Biochemist: The target is a DUF317 domain-containing protein, possibly a single domain of it: MTVAPPGPGFSTSVEALRLREWLLGPGQATLVMDQFSADEFHLVVDDRADVHVNSKDGSFYLGWFPSGRPGTDGEGWKIAVTGTAKVRGYQMSFDTETPADVVAAAVARVLETSRRV

The starting binder is an antibody Fv: VH: EVQLVESGGGLVQPGGSLRLSCAASGFKIRPQSMNWVRQAPGKGLEWVGEILDWVDNSTTHYAESVKGRFTISRDDSKNSLYLQMNSLKTEDTAVYYCARNAPLFDYAPGYNLGFDPWGQGTTVTVSS VL: DIVMTQTPLSLSVTPGQPASISCKSSQSLLYYLGINYLNWVLQKPGQSPQRLIYEVSKRASGVPDRFSGSGSGTDFTLKISRVEAEDVGVYYCMQSGKRATFGQGTKLEIK

Predicted complex (target, then binder):
């Protein structure tokens, strides 16, 4: 019998956590892009194959830069939400190596905040 | 046609202040990075600073020679760019230009297709 | 800050002859996938600056094909294959990748 009884914290899960395996690699950008309906958003692919998504009311932007956003050190994704007169908006970005699954979760959550008014 | 027009230049004493304006027409500045560039008499072009678009939170950057004394701001609803110059020195004497960092598309944030358009310039003279 | 160094600072050229201007940057301007944010700006006498070339070699609208740009990384060149009288002015290289900086300028005159 080599298994000790459980103590506070991690003892019952030790066998399962020898090494963490993280989701890696940029994945499929369609996980992000498929969230934007043509009814509410404009999507444009430029000459550099970068993708720009703007809400029709000008309050939301997503950029996808598969080769890195020009003038940055490898920014692969940019998200911006406009503020109001009373409350500041926000921005976030992700590297080119960030999995699209991770970006898609962030985008889904941002878009949910507009739907819950 | 796209156009930038600067105004607010004039004669000011050392230590004084001056506010320059830059009005844009034919395009919206909201998705654009904007720049101030100056040219001292008989000298070359010197970048003064920039203000980024709304996507990059209108972040500003300044040349070391003006940092702490000059402030760039924008009012996207008035389609205008501003340069507040404080603690002016004689070496700040120059023609001041505003310039757009030319975008990939008018409605998407763009960088780095050079500066286009440039304004016609406004002259600031700092002397006692 | 990225320092931009132009040579020569002055050129005097007979009409119809070629001209060449060198621009060197203190740091590589090569960004992702081979993009260099190197621009050439022309200021004609008594005028505001105007965009001539962007992304090393792309001519702005209305710029004649006798103007060409080349280079990569830290070394860049503007060439004028046959100088004309209207080409007089001061030529600046400019990097626009981070905190734009200009070269000293090259004054081109007609002999």
């Amino acid at each position: 019998m080599t298994v000790a009884p459980p103590g506070p914290g991690f003892s019952t899960s030790v066998e399962a956590l020898r090494l963490r395996e993280w989701l890696l690699g940029p994945g499929q950008a369609t996980l992000v892009m498929d969230q934007f309906s043509a009814d509410e958003f404009h999507l444009v692919v430029d000459d550099r194959a970068d993708v720009h998504v703007n809400s029709k009311d000008g309050s939301f932007y997503l950029g996808w830069f598969p080769s890195g956003r020009p003038g940055t050190d490898g920014e692969g994704w940019k998200i911006a939400v406009t503020g109001t007169a009373k409350v500041r908006g926000y921005q976030m970005s992700f590297d080119t190596e960030t999995p699209a699954d991770v970006v898609a979760a962030a985008v889904a959550r941002v878009l949910e905040t507009s739907r819950r008014v | 046609e796209v156009q930038l027009v600067e105004s607010g230049g004039g004669l000011v004493q050392p230590g004084g202040s001056l506010r320059l304006s830059c009005a844009a027409s034919g395009f919206k500045i909201r998705p654009q990075s904007m720049n101030w560039v100056r040219q001292a008499p008989g000298k070359g072009l010197e970048w003064v600073g920039e203000i980024l678009d709304w996507v990059d939170n209108s972040t500003t950057h300044y040349a070391e020679s003006v940092k702490g004394r000059f402030t760039i701001s924008r009012d996207d609803s008035k389609n205008s760019l501003y340069l507040q110059m404080n603690s002016l020195k004689t070496e700040d004497t120059a023609v001041y230009y505003c310039a757009r960092n030319a975008p990939l598309f008018d409605y998407a944030p763009g960088y780095n297709l050079g500066f286009d358009p440039w304004g016609q310039g406004t002259t600031v003279t700092v002397s006692s | 800050d990225i320092v931009m160094t132009q040579t020569p600072l002055s050129l005097s050229v007979t009409p119809g002859q070629p001209a060449s201007i060198s621009c060197k940057s203190s740091q590589s301007l090569l960004y992702y996938l081979g993009i260099n944010y190197l621009n050439w700006v022309l200021q004609k006498p008594g005028q505001s600056p105007q965009r001539l070339i962007y992304e090393v070699s792309k001519r702005a609208s209305g710029v004649p094909d006798r103007f060409s740009g080349s280079g990569s990384g830290t070394d860049f060149t503007l060439k004028i294959s046959r100088v004309e009288a209207e080409d007089v002015g001061v030529y600046y290289c400019m990097q626009s990748g981070k905190r734009a900086t200009f070269g000293q300028g090259t004054k081109l005159e007609i002999k």

Where does it sit?

Structural biologist: The structures and every change in binding here come from computation, not measurement. The Fv is modelled across several target strands and their adjoining loops. CDR-H2 covers a largely hydrophobic patch around Y61 and A80, CDR-H3 runs past V44, D46 and H52, and CDR-L1 meets R48 and the loop from S67 to G74. Binder residues carry H: or L: for the heavy or light chain, target residues have no prefix, and numbering is sequential along each chain.

Biochemist: With the starting design as the baseline, what does H:W54->I do in CDR-H2?

Structural biologist: Predicted binding is far weaker. The tryptophan lies against F60, Y61, A80, V81 and T82, whereas the isoleucine mutant cannot be placed reliably on the target. Isoleucine is hydrophobic too, but it probably cannot cover the surface that a broad, flat indole does.

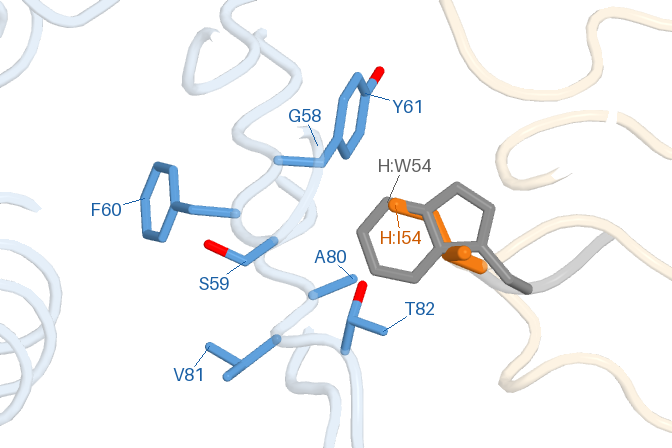
H:W54->I beside target F60, Y61, A80, V81 and T82, with the old side chain gray, the new one orange and target residues blue. Only one of the repeated predictions is pictured each time, with dashes for its possible hydrogen bonds; the description keeps to bonds found in a majority of the models.

Biochemist: And next door, H:V55->Y?

Structural biologist: That mutant ranks far lower. Valine nestles among Y61, K78 and A80, and with tyrosine no dependable binding arrangement emerges. My inference is that this spot suits a compact side chain and has little room for a ring.

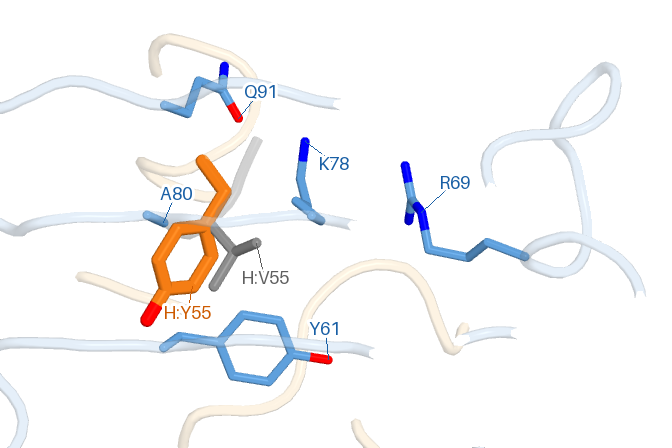
H:V55->Y with target Y61, R69, K78, A80 and Q91.

Biochemist: How about H:P109->F in CDR-H3?

Structural biologist: It underperforms badly in silico. Proline rests against Y61, and the mutant's placement is too uncertain to assign contacts. Proline offers a small nonpolar surface while restricting the backbone, so replacing it may disturb both the packing and the shape of the loop.

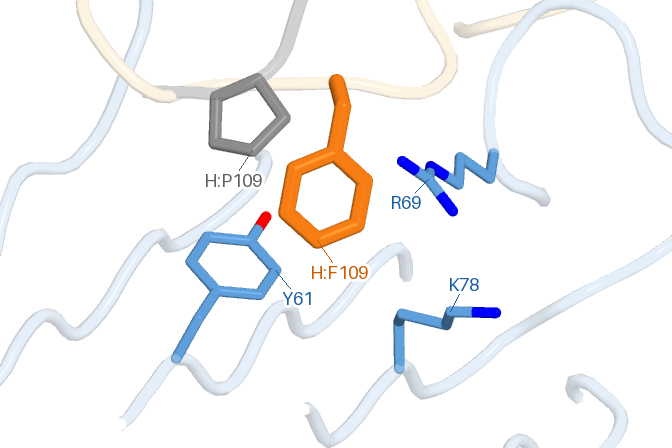
H:P109->F laid onto the baseline pose, with target Y61, R69 and K78.

Biochemist: What happens with H:R30->S in CDR-H1?

Structural biologist: It falls far below the baseline in rank. Arginine hydrogen-bonds to the backbone of G58, while the serine mutant yields no trustworthy complex. Serine can form hydrogen bonds, but it is probably too short to reach that backbone.

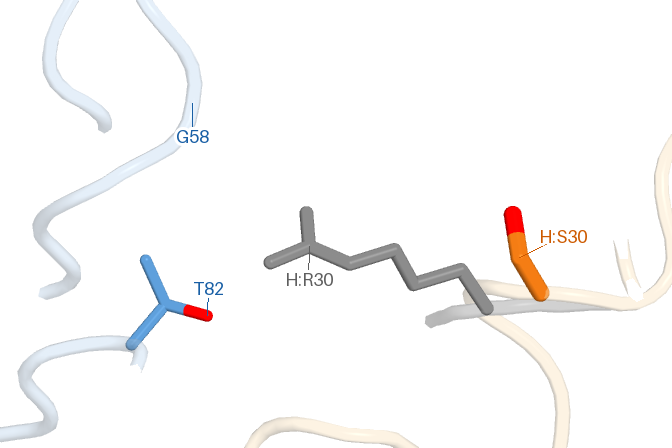
H:R30->S near target G58 and T82.

Biochemist: In the light chain, what comes of L:L33->I?

Structural biologist: Predicted binding is essentially unchanged, so leucine stays. Both isomers touch S67 from CDR-L1. Moving the branch point preserves size and nonpolar character, and this contact seems indifferent to the change in shape.

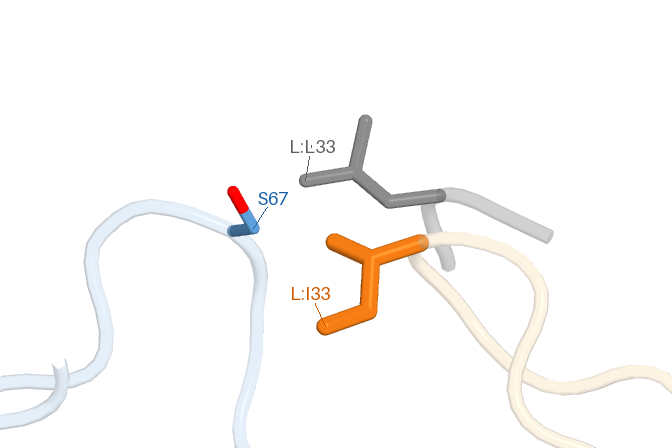
L:L33->I next to target S67.

Biochemist: Back in CDR-H2, how does H:V55->L fare?

Structural biologist: Far lower in rank. The mutant has no credible placement to set against valine's contacts with Y61, K78 and A80. Leucine adds just one carbon and branches farther from the backbone. Together with the tyrosine result, that suggests a close fit around a short, beta-branched side chain.

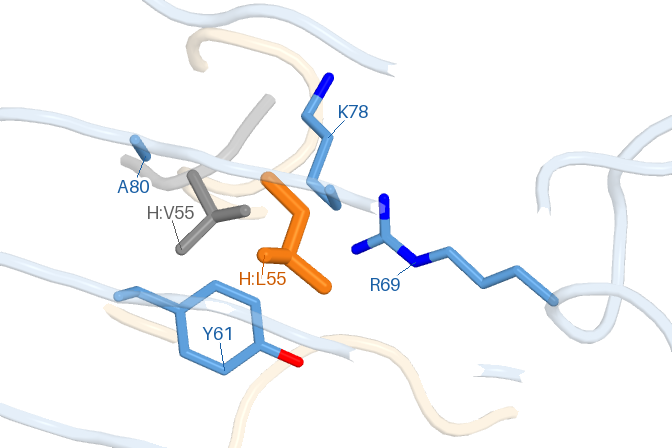
H:V55->L superimposed on the baseline pose, with target Y61, R69, K78 and A80.

Biochemist: And H:P109->T?

Structural biologist: Binding is predicted to be much weaker. The complex becomes uncertain, so I cannot say what replaces proline's contact with Y61. Threonine is near proline in size, so bulk alone is unlikely to explain both substitutions here. The shared loss of proline's ring is a likelier cause.

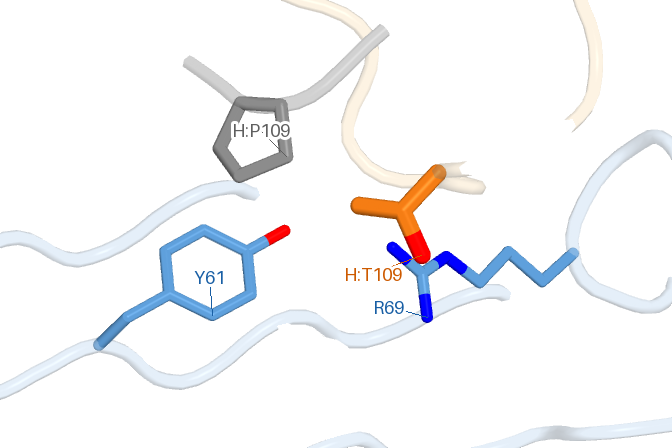
H:P109->T overlaid on the baseline pose, with target Y61 and R69.

Biochemist: What about H:F105->H, also in CDR-H3?

Structural biologist: It ranks higher and becomes the baseline. Phenylalanine contacts V44 and D46, while histidine keeps only V44. Along the loop, H:Y111 now leans on R48 and hydrogen-bonds to D50. A smaller, more polar ring may suit this charged neighbourhood and let the loop settle differently, so the benefit could be indirect.

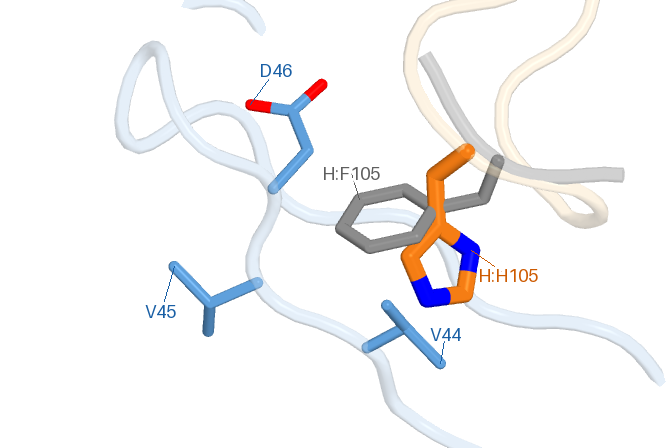
H:F105->H alongside target V44, V45 and D46.

Biochemist: On that background, what does H:R30->H do?

Structural biologist: In silico, it underperforms by a wide margin. In this baseline, arginine hydrogen-bonds to T82 as well as the G58 backbone, and histidine leaves the docking unresolved. Like serine, it is polar but lacks arginine's reach and dependable positive charge, either of which may matter.

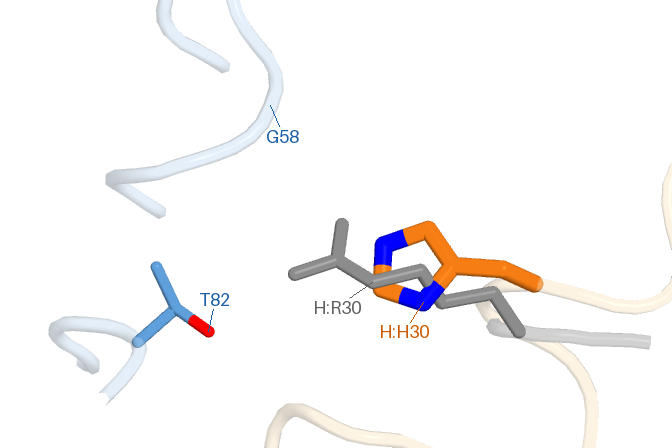
H:R30->H with target G58 and T82.

Biochemist: How does H:L104->W compare?

Structural biologist: Predicted binding is stronger, and the substitution is carried forward with H:F105->H. Leucine sits against D46, D47 and R48. Tryptophan covers V44, D46 and D47 and adds a hydrogen bond to D47. An indole combines a broad surface with an NH donor, which plausibly suits this acidic stretch. Meanwhile H:Y107 gains a hydrogen bond to H42 and contact with N54, H:Y111 loses its bond to D50, and L:Y32 loses its packing against G74. The gain therefore cannot be pinned on one bond.

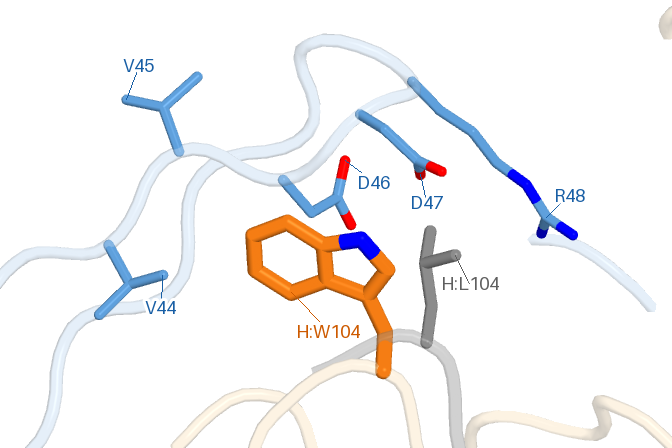
H:L104->W beside the target stretch from V44 to R48.

Biochemist: What is the effect of L:L33->D?

Structural biologist: This mutant outperforms the baseline in silico and replaces it. Where leucine touches S67, aspartate meets R48 and forms a salt bridge. H:Y111 also regains its hydrogen bond to D50 and contacts H52 and P70, although H:W104 leaves V44 and H:Y107 loses its bond to H42. Since isoleucine makes no clear difference here, charge pairing is a reasonable explanation.

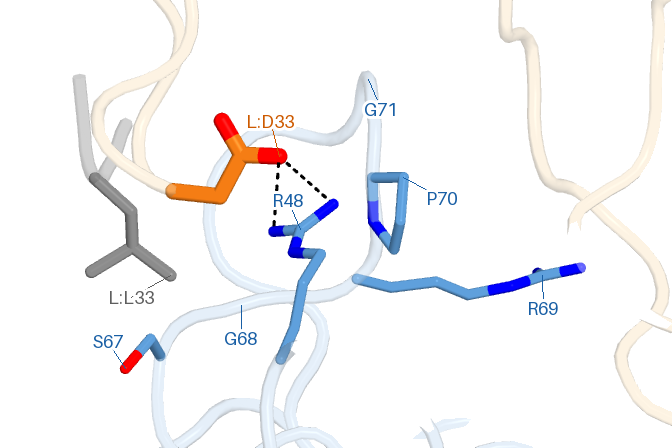
L:L33->D with target R48 and the loop from S67 to G71.

Biochemist: And H:W54->F?

Structural biologist: It ranks far lower. Phenylalanine retains Y61 and A80 but gives up F60, V81 and T82, and H:N57 loses contact with Q91. Taken with isoleucine, this suggests that neither hydrophobicity nor aromaticity is enough, and that the patch needs tryptophan's full span.

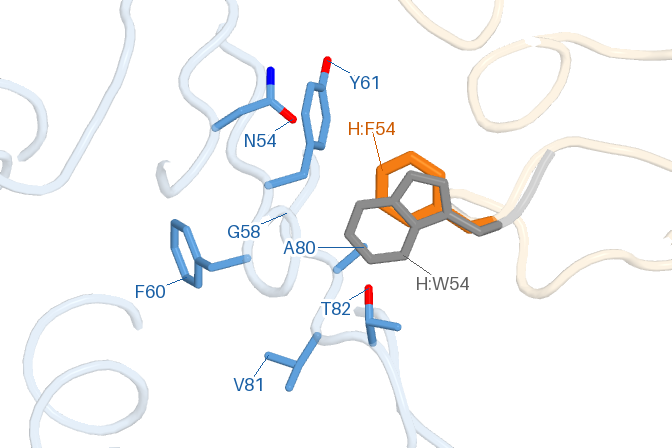
H:W54->F among target F60, Y61, A80, V81 and T82.

Biochemist: Where does H:Y107->P land?

Structural biologist: About level with the baseline, which keeps its tyrosine. That residue contacts H42, V44 and N54, and its backbone hydrogen-bonds to N54. Proline makes no persistent contact, and H:Y111 loses its hold on D46 and its bond to D50. New contacts from H:W104 to R48 and H:H105 to D46 may compensate, but the contacts do not really explain why so much loss costs so little.

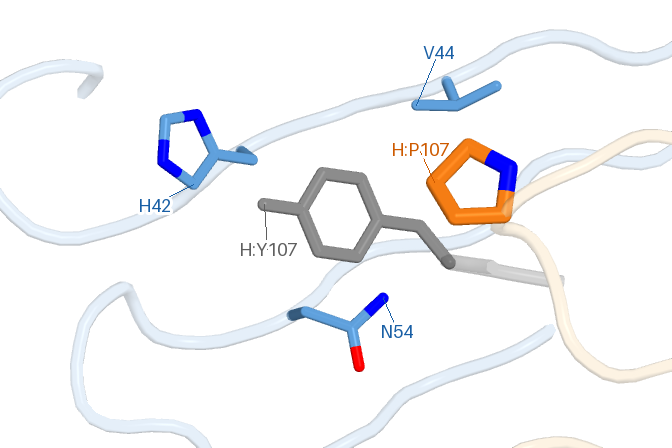
H:Y107->P near target H42, V44 and N54.

Biochemist: What does H:N57->H do in CDR-H2?

Structural biologist: It gives weaker predicted binding, so asparagine stays. Histidine keeps the contact with Q91 and adds packing and a hydrogen bond to R88. Elsewhere, L:E55 gains a salt bridge to R48, while L:D33 stops packing against it. That rearrangement might carry a cost, but the cause is unclear. Added contacts do not guarantee a higher rank.

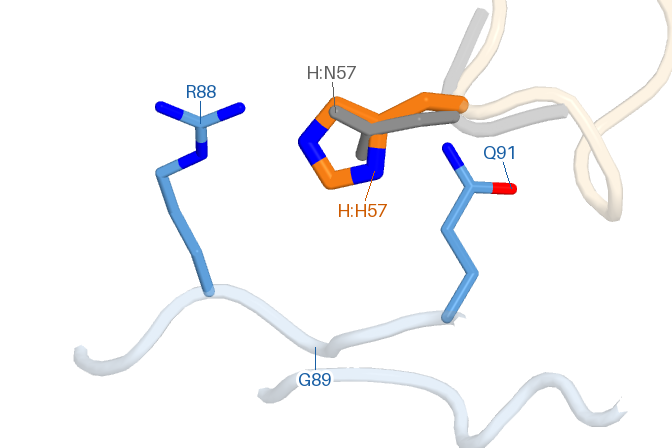
H:N57->H with target R88, G89 and Q91.

Biochemist: Which design ranks highest overall?

Structural biologist: The one carrying H:F105->H/H:L104->W/L:L33->D, which ranks far above the start and has a confidently predicted interface.

Its sequence is: VH: EVQLVESGGGLVQPGGSLRLSCAASGFKIRPQSMNWVRQAPGKGLEWVGEILDWVDNSTTHYAESVKGRFTISRDDSKNSLYLQMNSLKTEDTAVYYCARNAPWHDYAPGYNLGFDPWGQGTTVTVSS VL: DIVMTQTPLSLSVTPGQPASISCKSSQSLLYYDGINYLNWVLQKPGQSPQRLIYEVSKRASGVPDRFSGSGSGTDFTLKISRVEAEDVGVYYCMQSGKRATFGQGTKLEIK

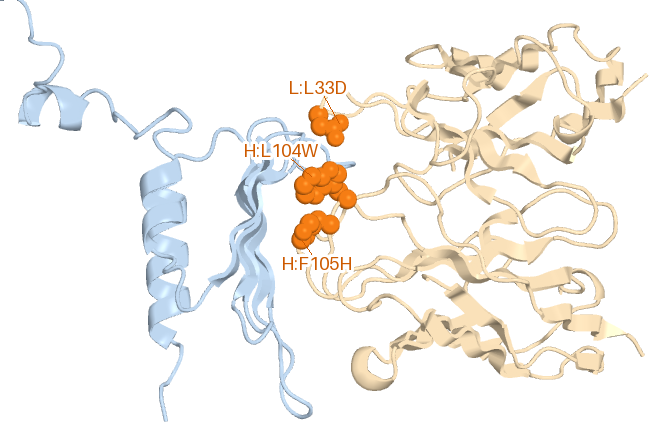
The whole final complex, with the target pale blue, the binder pale orange and the side chains that differ from the start as orange spheres.

Biochemist: So what does this target want from a binder?

Structural biologist: The predictions favor a closely fitted core around Y61 and A80, made of a broad tryptophan at H:54, a compact valine at H:55 and proline at H:109. They also favor a long arginine at H:30, reaching G58 and T82. H:D56 forms salt bridges with R69 and K78, though no mutant tests their importance.

Around V44 to R48, they favor side chains that combine packing with polarity: tryptophan at H:104 bonding to D47, histidine at H:105 against V44, and aspartate at L:33 pairing with R48. H:107 appears more forgiving, at least of proline.

They argue against shrinking H:W54, enlarging H:V55, replacing H:P109, shortening H:R30 or putting histidine at H:57. In the core, even substitutions that look conservative carry a large predicted cost.